# Reshaping a minibinder against an Rrf2 family regulator

The starting design is a helical minibinder of 83 residues, set against an Rrf2 family transcriptional regulator from Nostocales. All structures here are predictions, and every binding outcome is computed from them rather than measured.

Target sequence: MQLTNKFKYSILALLALTKNHGNSEPLQMHEIEALQGLANRNLESLLTTLKRGGLVKSIRGSQGGYFLAREPEDITILDVFSCIEELDTFLSPKSTSLKTTEKNLIQDLRVETYQAAFSILQKYTLSDLYHRQEMLRKVVMYHI

Starting binder: MKTPEELFREVLGSVTPRERRRFERHWPVFAKLFGEYRDEENPERLDAFLLRFAARYLAAGDKLSALHFLRYVIEEQARRAAQ

The two are predicted to dock like this:
């Protein structure tokens, strides 16, 4: 799934910018690549899409680069997903030719399933993911 | 007995400014995902189903999810009344 990879690489790029959030200097593209291991990805296209979606801002010039456009605690995972992915394709309900009773059962299950996914994506922020990433790094360091 | 609109206004008035901004940003996404879920033969059944979800989310402290279901019911009821 190419759409899943685009979402993955967008999250990783945004986590690099989250780590740099609050610093006076923007991150250049090569710094984002180095921080999150994004070599050989079309990061310029990803950053353009994220900028168009209002998640990233760019600074021009030799001292330029990228910042988050909003606070990490104000950027939900749903914000990223809806910016990058076509939601109808990922979460789209399918038409059905089922009888009315079976149609209502399937429709009710779809509502419950999609709302559970929606609730998760709107609950977590870039700040939450960054904190989790840092915790996982500590666990790995403590293994002998 | 509160109408969906009265309950929506009450719950919306109880959220923080950050929660309100998040609701407003996410509503178009919710509406797109759920906008084709209709029961043209028995719309009151679907309204009741969605209102039960709203009540369940409120009981769990998830005001934003409850607000989405409440708004959906309100807008669908308004659409049907305009027919």
């Amino acid at each position: 799934m190419q759409l899943t990879n685009k979402f993955k690489y967008s999250i990783l790029a945004l986590l690099a910018l989250t780590k740099n959030h609050g610093n006076s200097e923007p991150l250049q593209m090569h710094e984002i690549e180095a921080l999150q291991g994004l070599a050989n990805r079309n990061l310029e296209s990803l950053l353009t899409t994220l900028k168009r979606g209002g998640l990233v801002k760019s600074i021009r010039g030799s001292q330029g680069g990228y910042f988050l456009a909003r606070e990490p605690e104000d950027i939900t995972i749903l914000d990223v997903f809806s910016c990058i992915e076509e939601l109808d394709t990922f979460l789209s309900p399918k038409s059905t030719s089922l009888k009315t009773t079976e149609k209502n059962l399937i429709q009710d299950l779809r509502v419950e399933t999609y709302q559970a996914a929606f609730s998760i994506l709107q609950k977590y922020t870039l700040s939450d993911l960054y904190h989790r990433q840092e915790m996982l790094r500590k666990v790995v360091m403590y293994h002998i | 007995m509160k109408t969906p609109e009265e309950l929506f206004r009450e719950v919306l008035g109880s959220v923080t400014p950050r929660e309100r901004r998040r609701f407003e940003r996410h509503w178009p996404v919710f509406a797109k995902l759920f906008g084709e879920y209709r029961d043209e033969e028995n719309p009151e059944r679907l309204d009741a189903f969605l209102l039960r979800f709203a009540a369940r989310y409120l009981a769990a402290g998830d005001k934003l999810s409850a607000l989405h279901f409440l708004r959906y019911v309100i807008e669908e009821q308004a659409r049907r009344a305009a027919q």

The binder's second helix runs from the target's acidic Asp74 and Asp79 across a hydrophobic patch that includes Leu87, Val111 and Phe118. Its third helix meets target Asp108 and Glu112, and its fourth lies by target Gln115 and Gln122. Each candidate is made from, and compared with, the best design so far, called the baseline. Mutations always refer to the binder.

## His26Thr and Phe49Leu

Can I order His26Thr with Phe49Leu without worrying about losing binding? No, predicted binding drops.

In the baseline, His26 hydrogen-bonds to target Thr76, Asp79 and Gln122, while Phe49 rests against target Asp108 and Val111. The smaller replacements may fall short of these partners, but the candidate cannot be placed reliably, and neither mutation can be singled out.

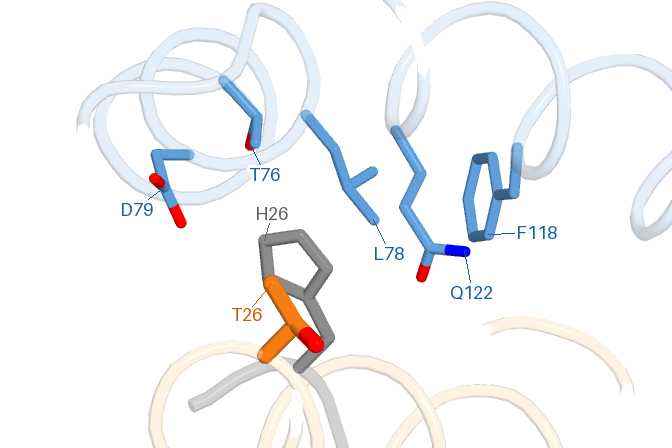
His26Thr beside target Thr76, Asp79 and Gln122, with the old side chain gray, the new one orange and target residues blue. Dashes in these pictures mark polar contacts in a single prediction; the text follows the consensus of the predictions, so the two can differ.

## Arg18Asn, Glu36Lys and Phe69Tyr

Would ordering Arg18Asn, Glu36Lys and Phe69Tyr give me a better binder than I have now? Yes, it is predicted to be better, and it becomes the baseline.

Tyr69 gives up phenylalanine's contact with target Val111 but adds a hydrogen bond to target Gln115. Asn18 loses a salt bridge to target Asp74, and position 36 has no consistent partner before or after. Elsewhere, binder Asp62 gains a salt bridge to target Lys123. The new polar contacts may help, though the credit belongs to the set.

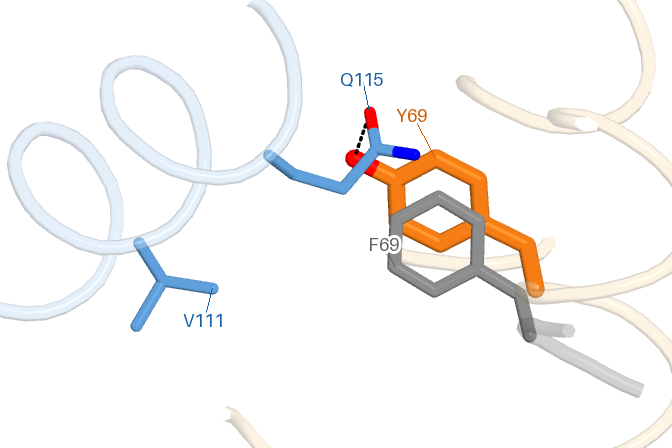
Phe69Tyr with target Val111 and Gln115.

## Arg25Phe, His26Val and Leu33Arg

Do Arg25Phe, His26Val and Leu33Arg damage the interface? Yes, modelled binding suffers badly.

Binder Arg25 and His26 both bond to target Asp79, which their nonpolar replacements cannot do. Leu33Arg puts a charge where leucine nestles among target Leu87, Leu91 and Phe118. Both mismatches are plausible causes, but no dependable complex emerges to show them.

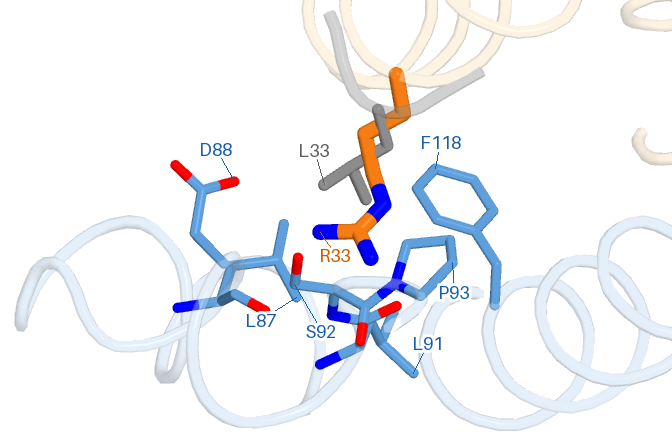
Leu33Arg laid onto the baseline's pose, near target Leu87, Leu91 and Phe118.

## Asp62Thr and Tyr69Ser

True or false: Asp62Thr with Tyr69Ser would boost affinity? False; predicted affinity falls sharply.

Asp62 hydrogen-bonds to target Ser119 and pairs with target Lys123, and threonine lacks the charge for that pairing. Serine is much shorter than the tyrosine that reaches target Gln115. How this candidate docks is uncertain, so the cause stays open.

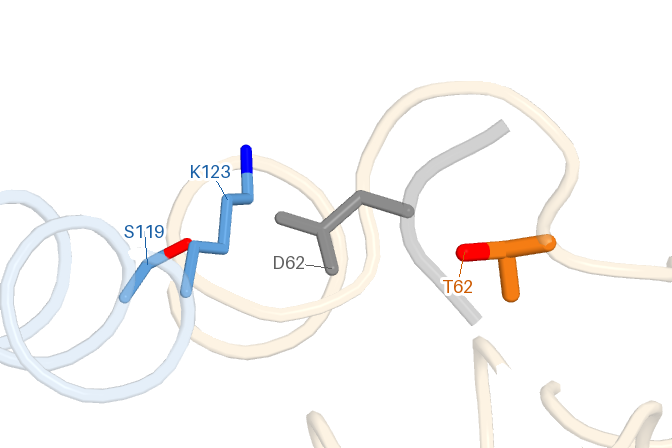
Asp62Thr overlaid on the baseline's pose, with target Ser119 and Lys123.

## Arg25Tyr, Val29Ser and Leu33Asn

Can I make Arg25Tyr, Val29Ser and Leu33Asn without giving up binding? No, a large loss is expected.

Binder Leu33 lies against target Leu87 and Phe118, which binder Val29 also grazes. Small polar side chains probably cover this greasy surface poorly, and Tyr25 cannot keep the salt bridge to target Asp79. The prediction settles on no clear arrangement.

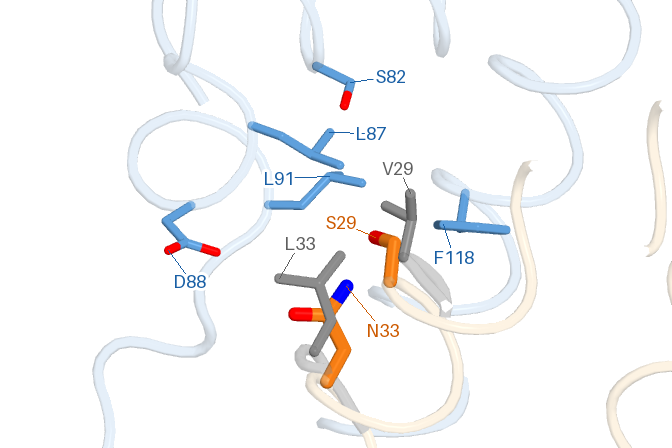
Leu33Asn and Val29Ser on the baseline's pose, near target Ser82, Leu87 and Phe118.

## Tyr69Asp

Would Tyr69Asp give me a better binder? No, the prediction is for a far worse one.

Tyr69 both leans on and hydrogen-bonds to target Gln115. Aspartate removes the ring and adds a charge that these surroundings may accommodate poorly, although its own contacts cannot be assigned with confidence.

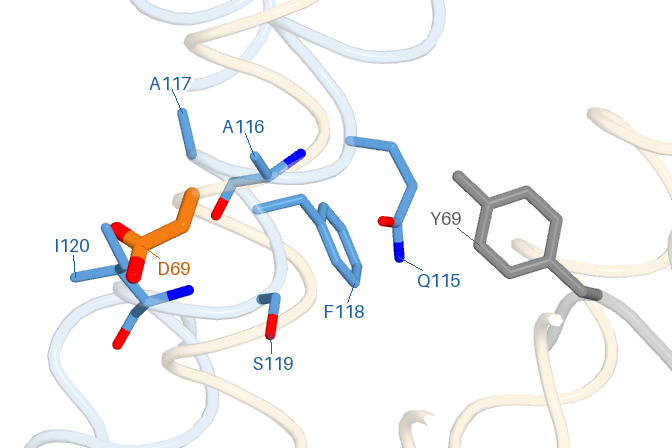
Tyr69Asp laid onto the baseline's pose, near target Gln115, Phe118 and Ser119.

## Phe30Tyr

Does Phe30Tyr harm the interface? No, computed binding holds about level.

Phe30 touches target Phe118. Tyrosine keeps that contact, reaches target Leu78 and Gln115, and hydrogen-bonds to target Gln122 and the Ser119 backbone. The cost of taking a hydroxyl out of water may cancel those gains. The baseline keeps Phe30.

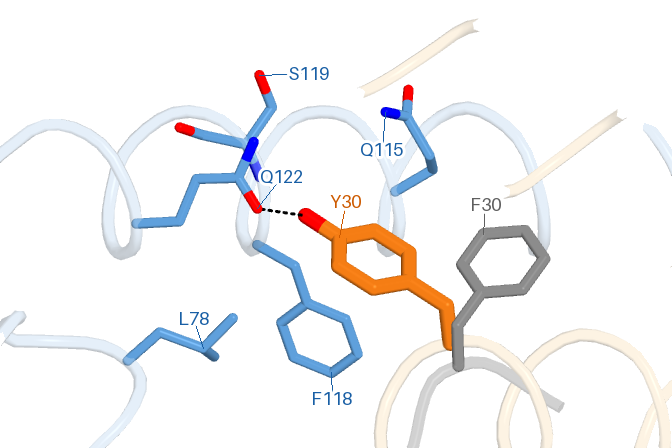
Phe30Tyr among target Leu78, Phe118, Ser119 and Gln122.

## Leu46Tyr

True or false: Leu46Tyr would raise affinity for the target? True; predicted affinity rises greatly, and Tyr46 joins the baseline.

Leu46 has no lasting contact with the target, and tyrosine only brushes target Asp108 and Val111. Farther away, binder Phe30 gains target Leu78, and binder Lys32 gains target Leu87 and Asp88. The larger ring may help seat the whole binder, since its direct contacts seem too light to explain the gain.

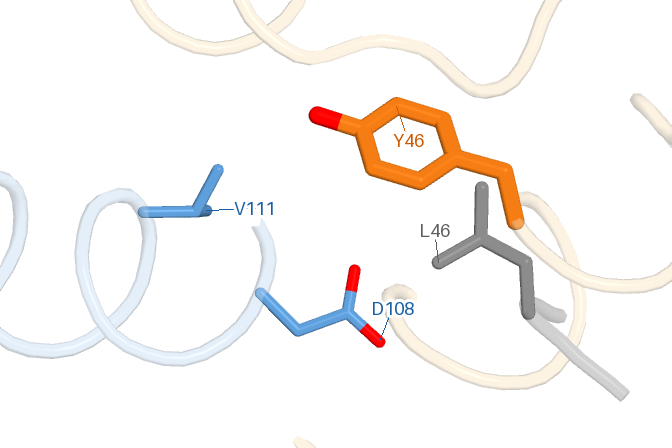
Leu46Tyr beside target Asp108 and Val111.

## Tyr69Asp in the Tyr46 background

With Tyr46 in place, can I order Tyr69Asp without losing binding? No, modelled binding again drops steeply.

The ring that meets target Gln115 is gone, and once more there is no trustworthy docked structure. Whatever Tyr46 contributes, it does not compensate.

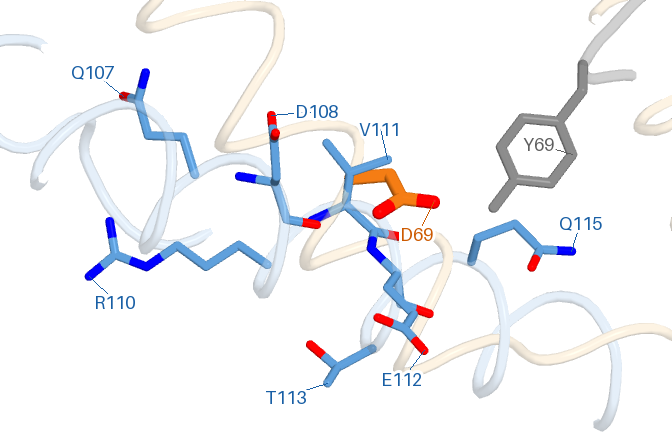
Tyr69Asp overlaid on the baseline's pose, near target Val111, Glu112 and Gln115.

## Tyr37Phe and Tyr69Met

Would ordering Tyr37Phe with Tyr69Met improve on my current binder? No, it is predicted to bind far worse.

Phe37 stays against target Arg110, Val111 and Tyr114 but loses the hydrogen bond to the backbone of target Ser92. Met69 likewise touches target Gln115 without bonding to it. Binder Phe30 also slips off target Leu78 and Gln115, so several losses may add up.

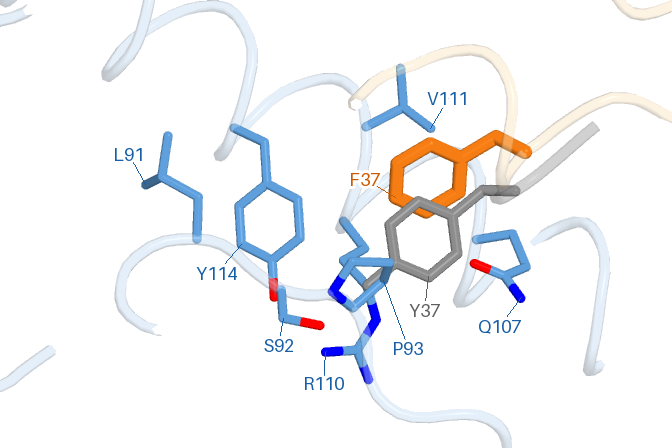
Tyr37Phe with target Ser92, Arg110, Val111 and Tyr114.

## Arg45Lys

Can you tell me whether Arg45Lys damages the interface? It does, with a large predicted loss of binding.

Arg45 lies against target Asn104 and forms a salt bridge with target Asp108. Lysine has the same charge yet holds neither contact. The site probably depends on arginine's longer reach and its broad, flat guanidinium group.

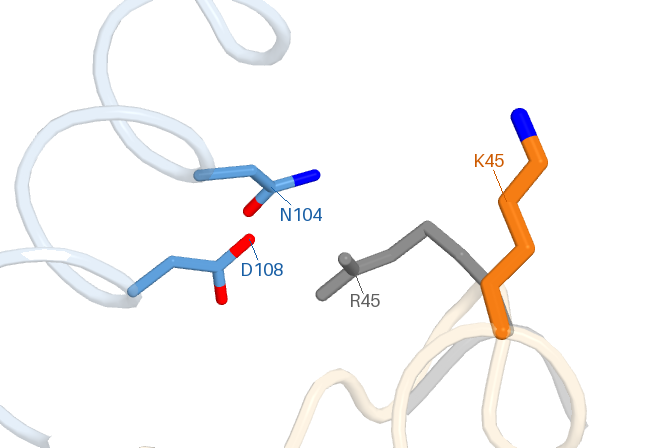
Arg45Lys beside target Asn104 and Asp108.

## Phe30Asn, Glu41Asp and Arg45His

True or false: Phe30Asn, Glu41Asp and Arg45His would strengthen binding? False; computed affinity is much lower.

Asn30 trades a ring's packing against target Leu78, Gln115 and Phe118 for a hydrogen bond to that glutamine. His45 only skims target Asp108, with no salt bridge, and position 41 remains peripheral. Losing Arg45 could be enough, judging by the lysine candidate, but the effects are not separated here.

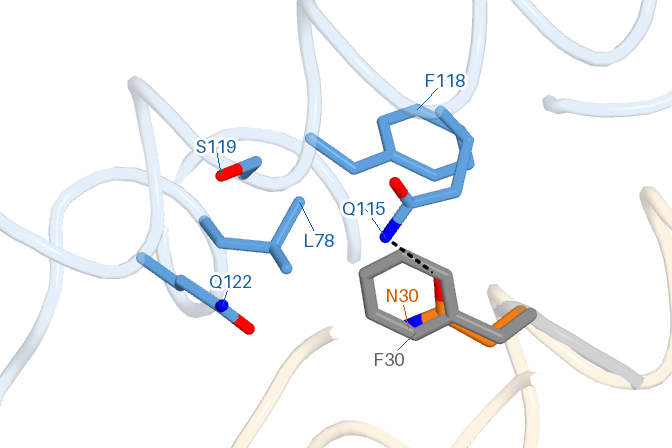
Phe30Asn among target Leu78, Gln115 and Phe118.

## Phe34Leu and Tyr37Phe

Can I order Phe34Leu with Tyr37Phe and keep my binding? Yes, it is expected to hold steady, and the baseline stays as it is.

Phe34 contacts target Val111 and Gln115, whereas leucine just reaches the valine. Phe37 again lacks the bond to target Ser92 while keeping most of the ring's packing. That bond therefore looks dispensable here, which suggests the earlier Tyr37Phe loss involves Tyr69Met or the combination.

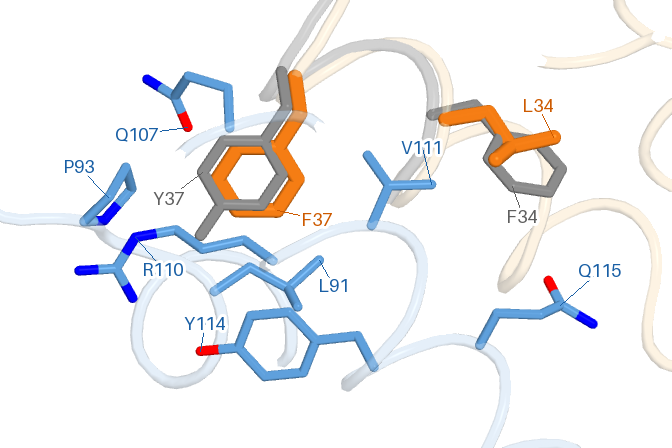
Tyr37Phe and Phe34Leu with target Arg110, Val111, Tyr114 and Gln115.

## Arg25Phe, Leu33Arg and Phe49Pro

Would Arg25Phe, Leu33Arg and Phe49Pro make a better binder? No, a far worse one is predicted.

Phe25 cannot form arginine's salt bridge to target Asp79, and Arg33 brings charge to a spot against target Tyr114 and Phe118. Proline removes the ring by target Val111 and may distort the binder's third helix. With no reliable placement, all of this is inference.

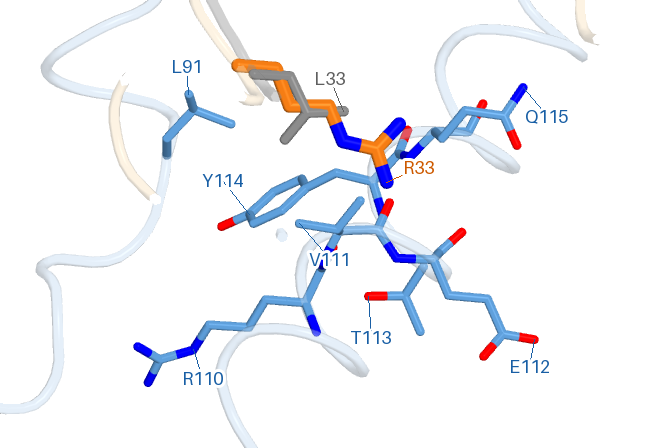
Leu33Arg on the baseline's pose, near target Leu91, Tyr114 and Gln115.

## Tyr37Arg

Does Tyr37Arg damage the interface? Yes, predicted binding suffers heavily.

Arginine gains a salt bridge to target Asp108 and a hydrogen bond to target Asn104. However, it abandons tyrosine's contacts with target Ser92, Lys94, Arg110 and Tyr114, and binder Asp39 loses its own bond to that asparagine. The new charge pair apparently cannot replace a well-seated ring.

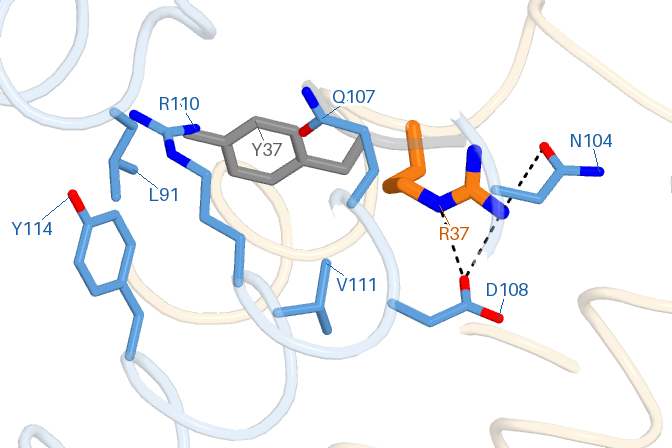
Tyr37Arg with target Asn104, Asp108, Arg110 and Tyr114.

## Phe53Leu and Tyr69Asp

True or false: Phe53Leu with Tyr69Asp would boost affinity? True; modelled affinity goes up, and both mutations enter the baseline.

Leu53 keeps phenylalanine's contact with target Glu112, and Asp69 hydrogen-bonds to target Gln115 without tyrosine's packing. Binder Tyr46 settles onto target Val111, while binder Asp62 loses its bonds to target Ser119 and Lys123.

Tyr69Asp alone fares very poorly in this same background, so its effect depends on position 53. Perhaps the smaller leucine lets the helices adjust around the aspartate. The contacts do not establish that, and Phe53Leu has not been tried alone.

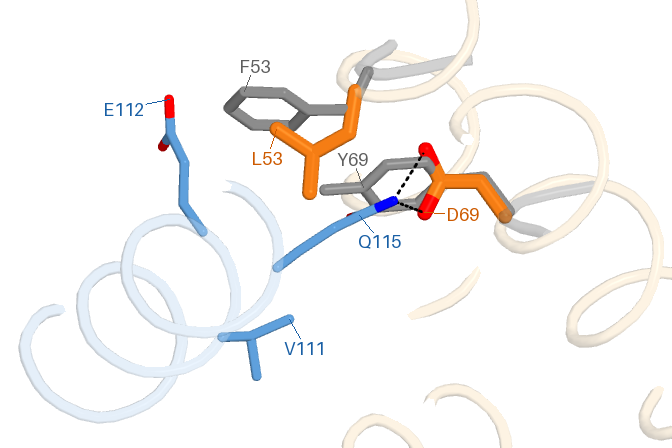
Phe53Leu and Tyr69Asp beside target Val111, Glu112 and Gln115.

## His26Tyr, Phe30Trp and Tyr37Val

Can I order His26Tyr, Phe30Trp and Tyr37Val without risking binding? No, the computed loss is large.

Tyr26 keeps hydrogen bonds to target Thr76 and Asp79 but not Gln122. Trp30 stays on target Phe118 while leaving Leu78, and Val37 no longer reaches target Arg110 or Tyr114. Any of these changes in size could spoil the fit.

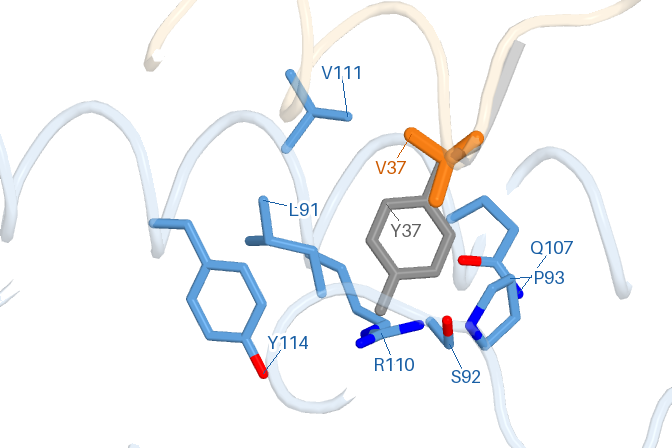
Tyr37Val with target Pro93, Gln107, Val111 and Tyr114.

## Arg25Gln, Phe30Asn and Tyr37Asp

Would ordering Arg25Gln, Phe30Asn and Tyr37Asp get me a better binder? No, it is expected to be worse.

Gln25 avoids the like charge of target Arg70 but turns the salt bridge with target Asp79 into a hydrogen bond. Asp37 pairs with target Arg110 while losing Tyr114, and Asn30 hardly meets target Phe118. The polar gains seem too small to repay the lost aromatic packing.

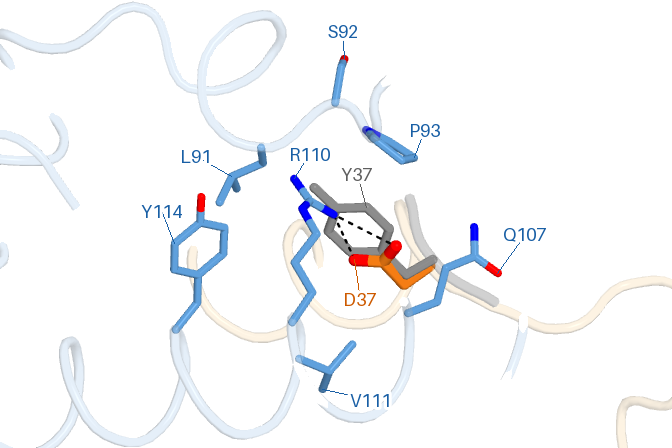
Tyr37Asp with target Gln107, Arg110, Val111 and Tyr114.

## Phe30Ile, Tyr46Glu and Asp69Arg

Do Phe30Ile, Tyr46Glu and Asp69Arg hurt the interface? Yes, predicted binding is far weaker.

The candidate removes the rings against target Phe118 and Val111 and reverses the charge beside target Gln115. Glu46 might also be repelled by target Asp108, but the complex is too uncertain to divide the blame.

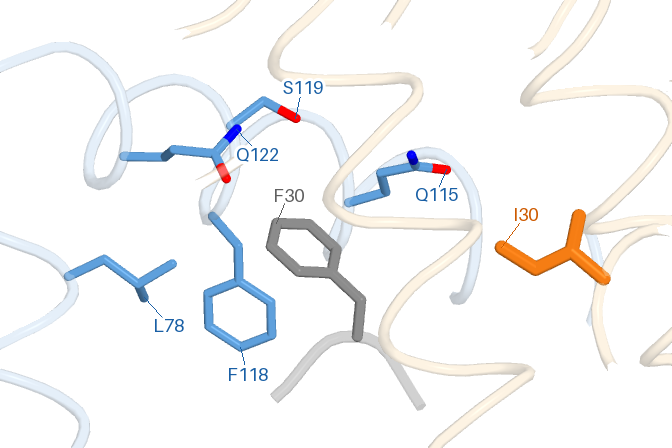
Phe30Ile laid onto the baseline's pose, near target Leu78, Phe118 and Gln122.

## What this target wants from a binder

The best design is the Phe53Leu and Tyr69Asp candidate. Relative to the start it carries Arg18Asn, Glu36Lys, Leu46Tyr, Phe53Leu and Phe69Asp, and it is predicted to bind far better, through a confidently modelled interface.

Final binder: MKTPEELFREVLGSVTPNERRRFERHWPVFAKLFGKYRDEENPERYDAFLLRLAARYLAAGDKLSALHDLRYVIEEQARRAAQ

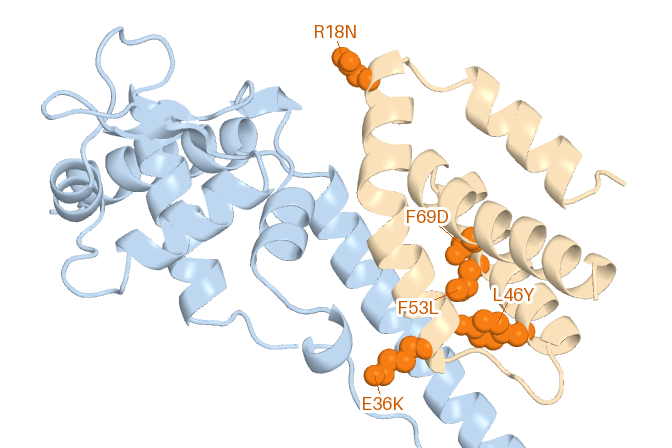
The final complex, with the target pale blue, the binder pale orange and side chains that differ from the start as orange spheres.

The predictions favor a hydrophobic face on the binder's second helix, with an aromatic ring at position 30 over target Leu78 and Phe118, leucine at 33, and another ring at 37 against target Val111 and Tyr114. Tyrosine's hydroxyl appears optional at 30 and, in at least one setting, at 37. On the third helix, single mutations give the clearest preferences: tyrosine at 46, and arginine at 45 for target Asp108.

The favored designs also keep binder Arg25 and His26 as polar partners for target Asp79, though these are only tested in combinations. At position 69 the predictions favor a hydrogen bond to target Gln115, from tyrosine alongside binder Phe53 or from aspartate alongside Leu53.

They argue against lysine at 45, arginine at 37, and Asp69 while Phe53 remains. Combinations that put polar or charged side chains at 29 and 33, or strip the rings from 30 and 37, also lose predicted binding, even where new hydrogen bonds or salt bridges appear.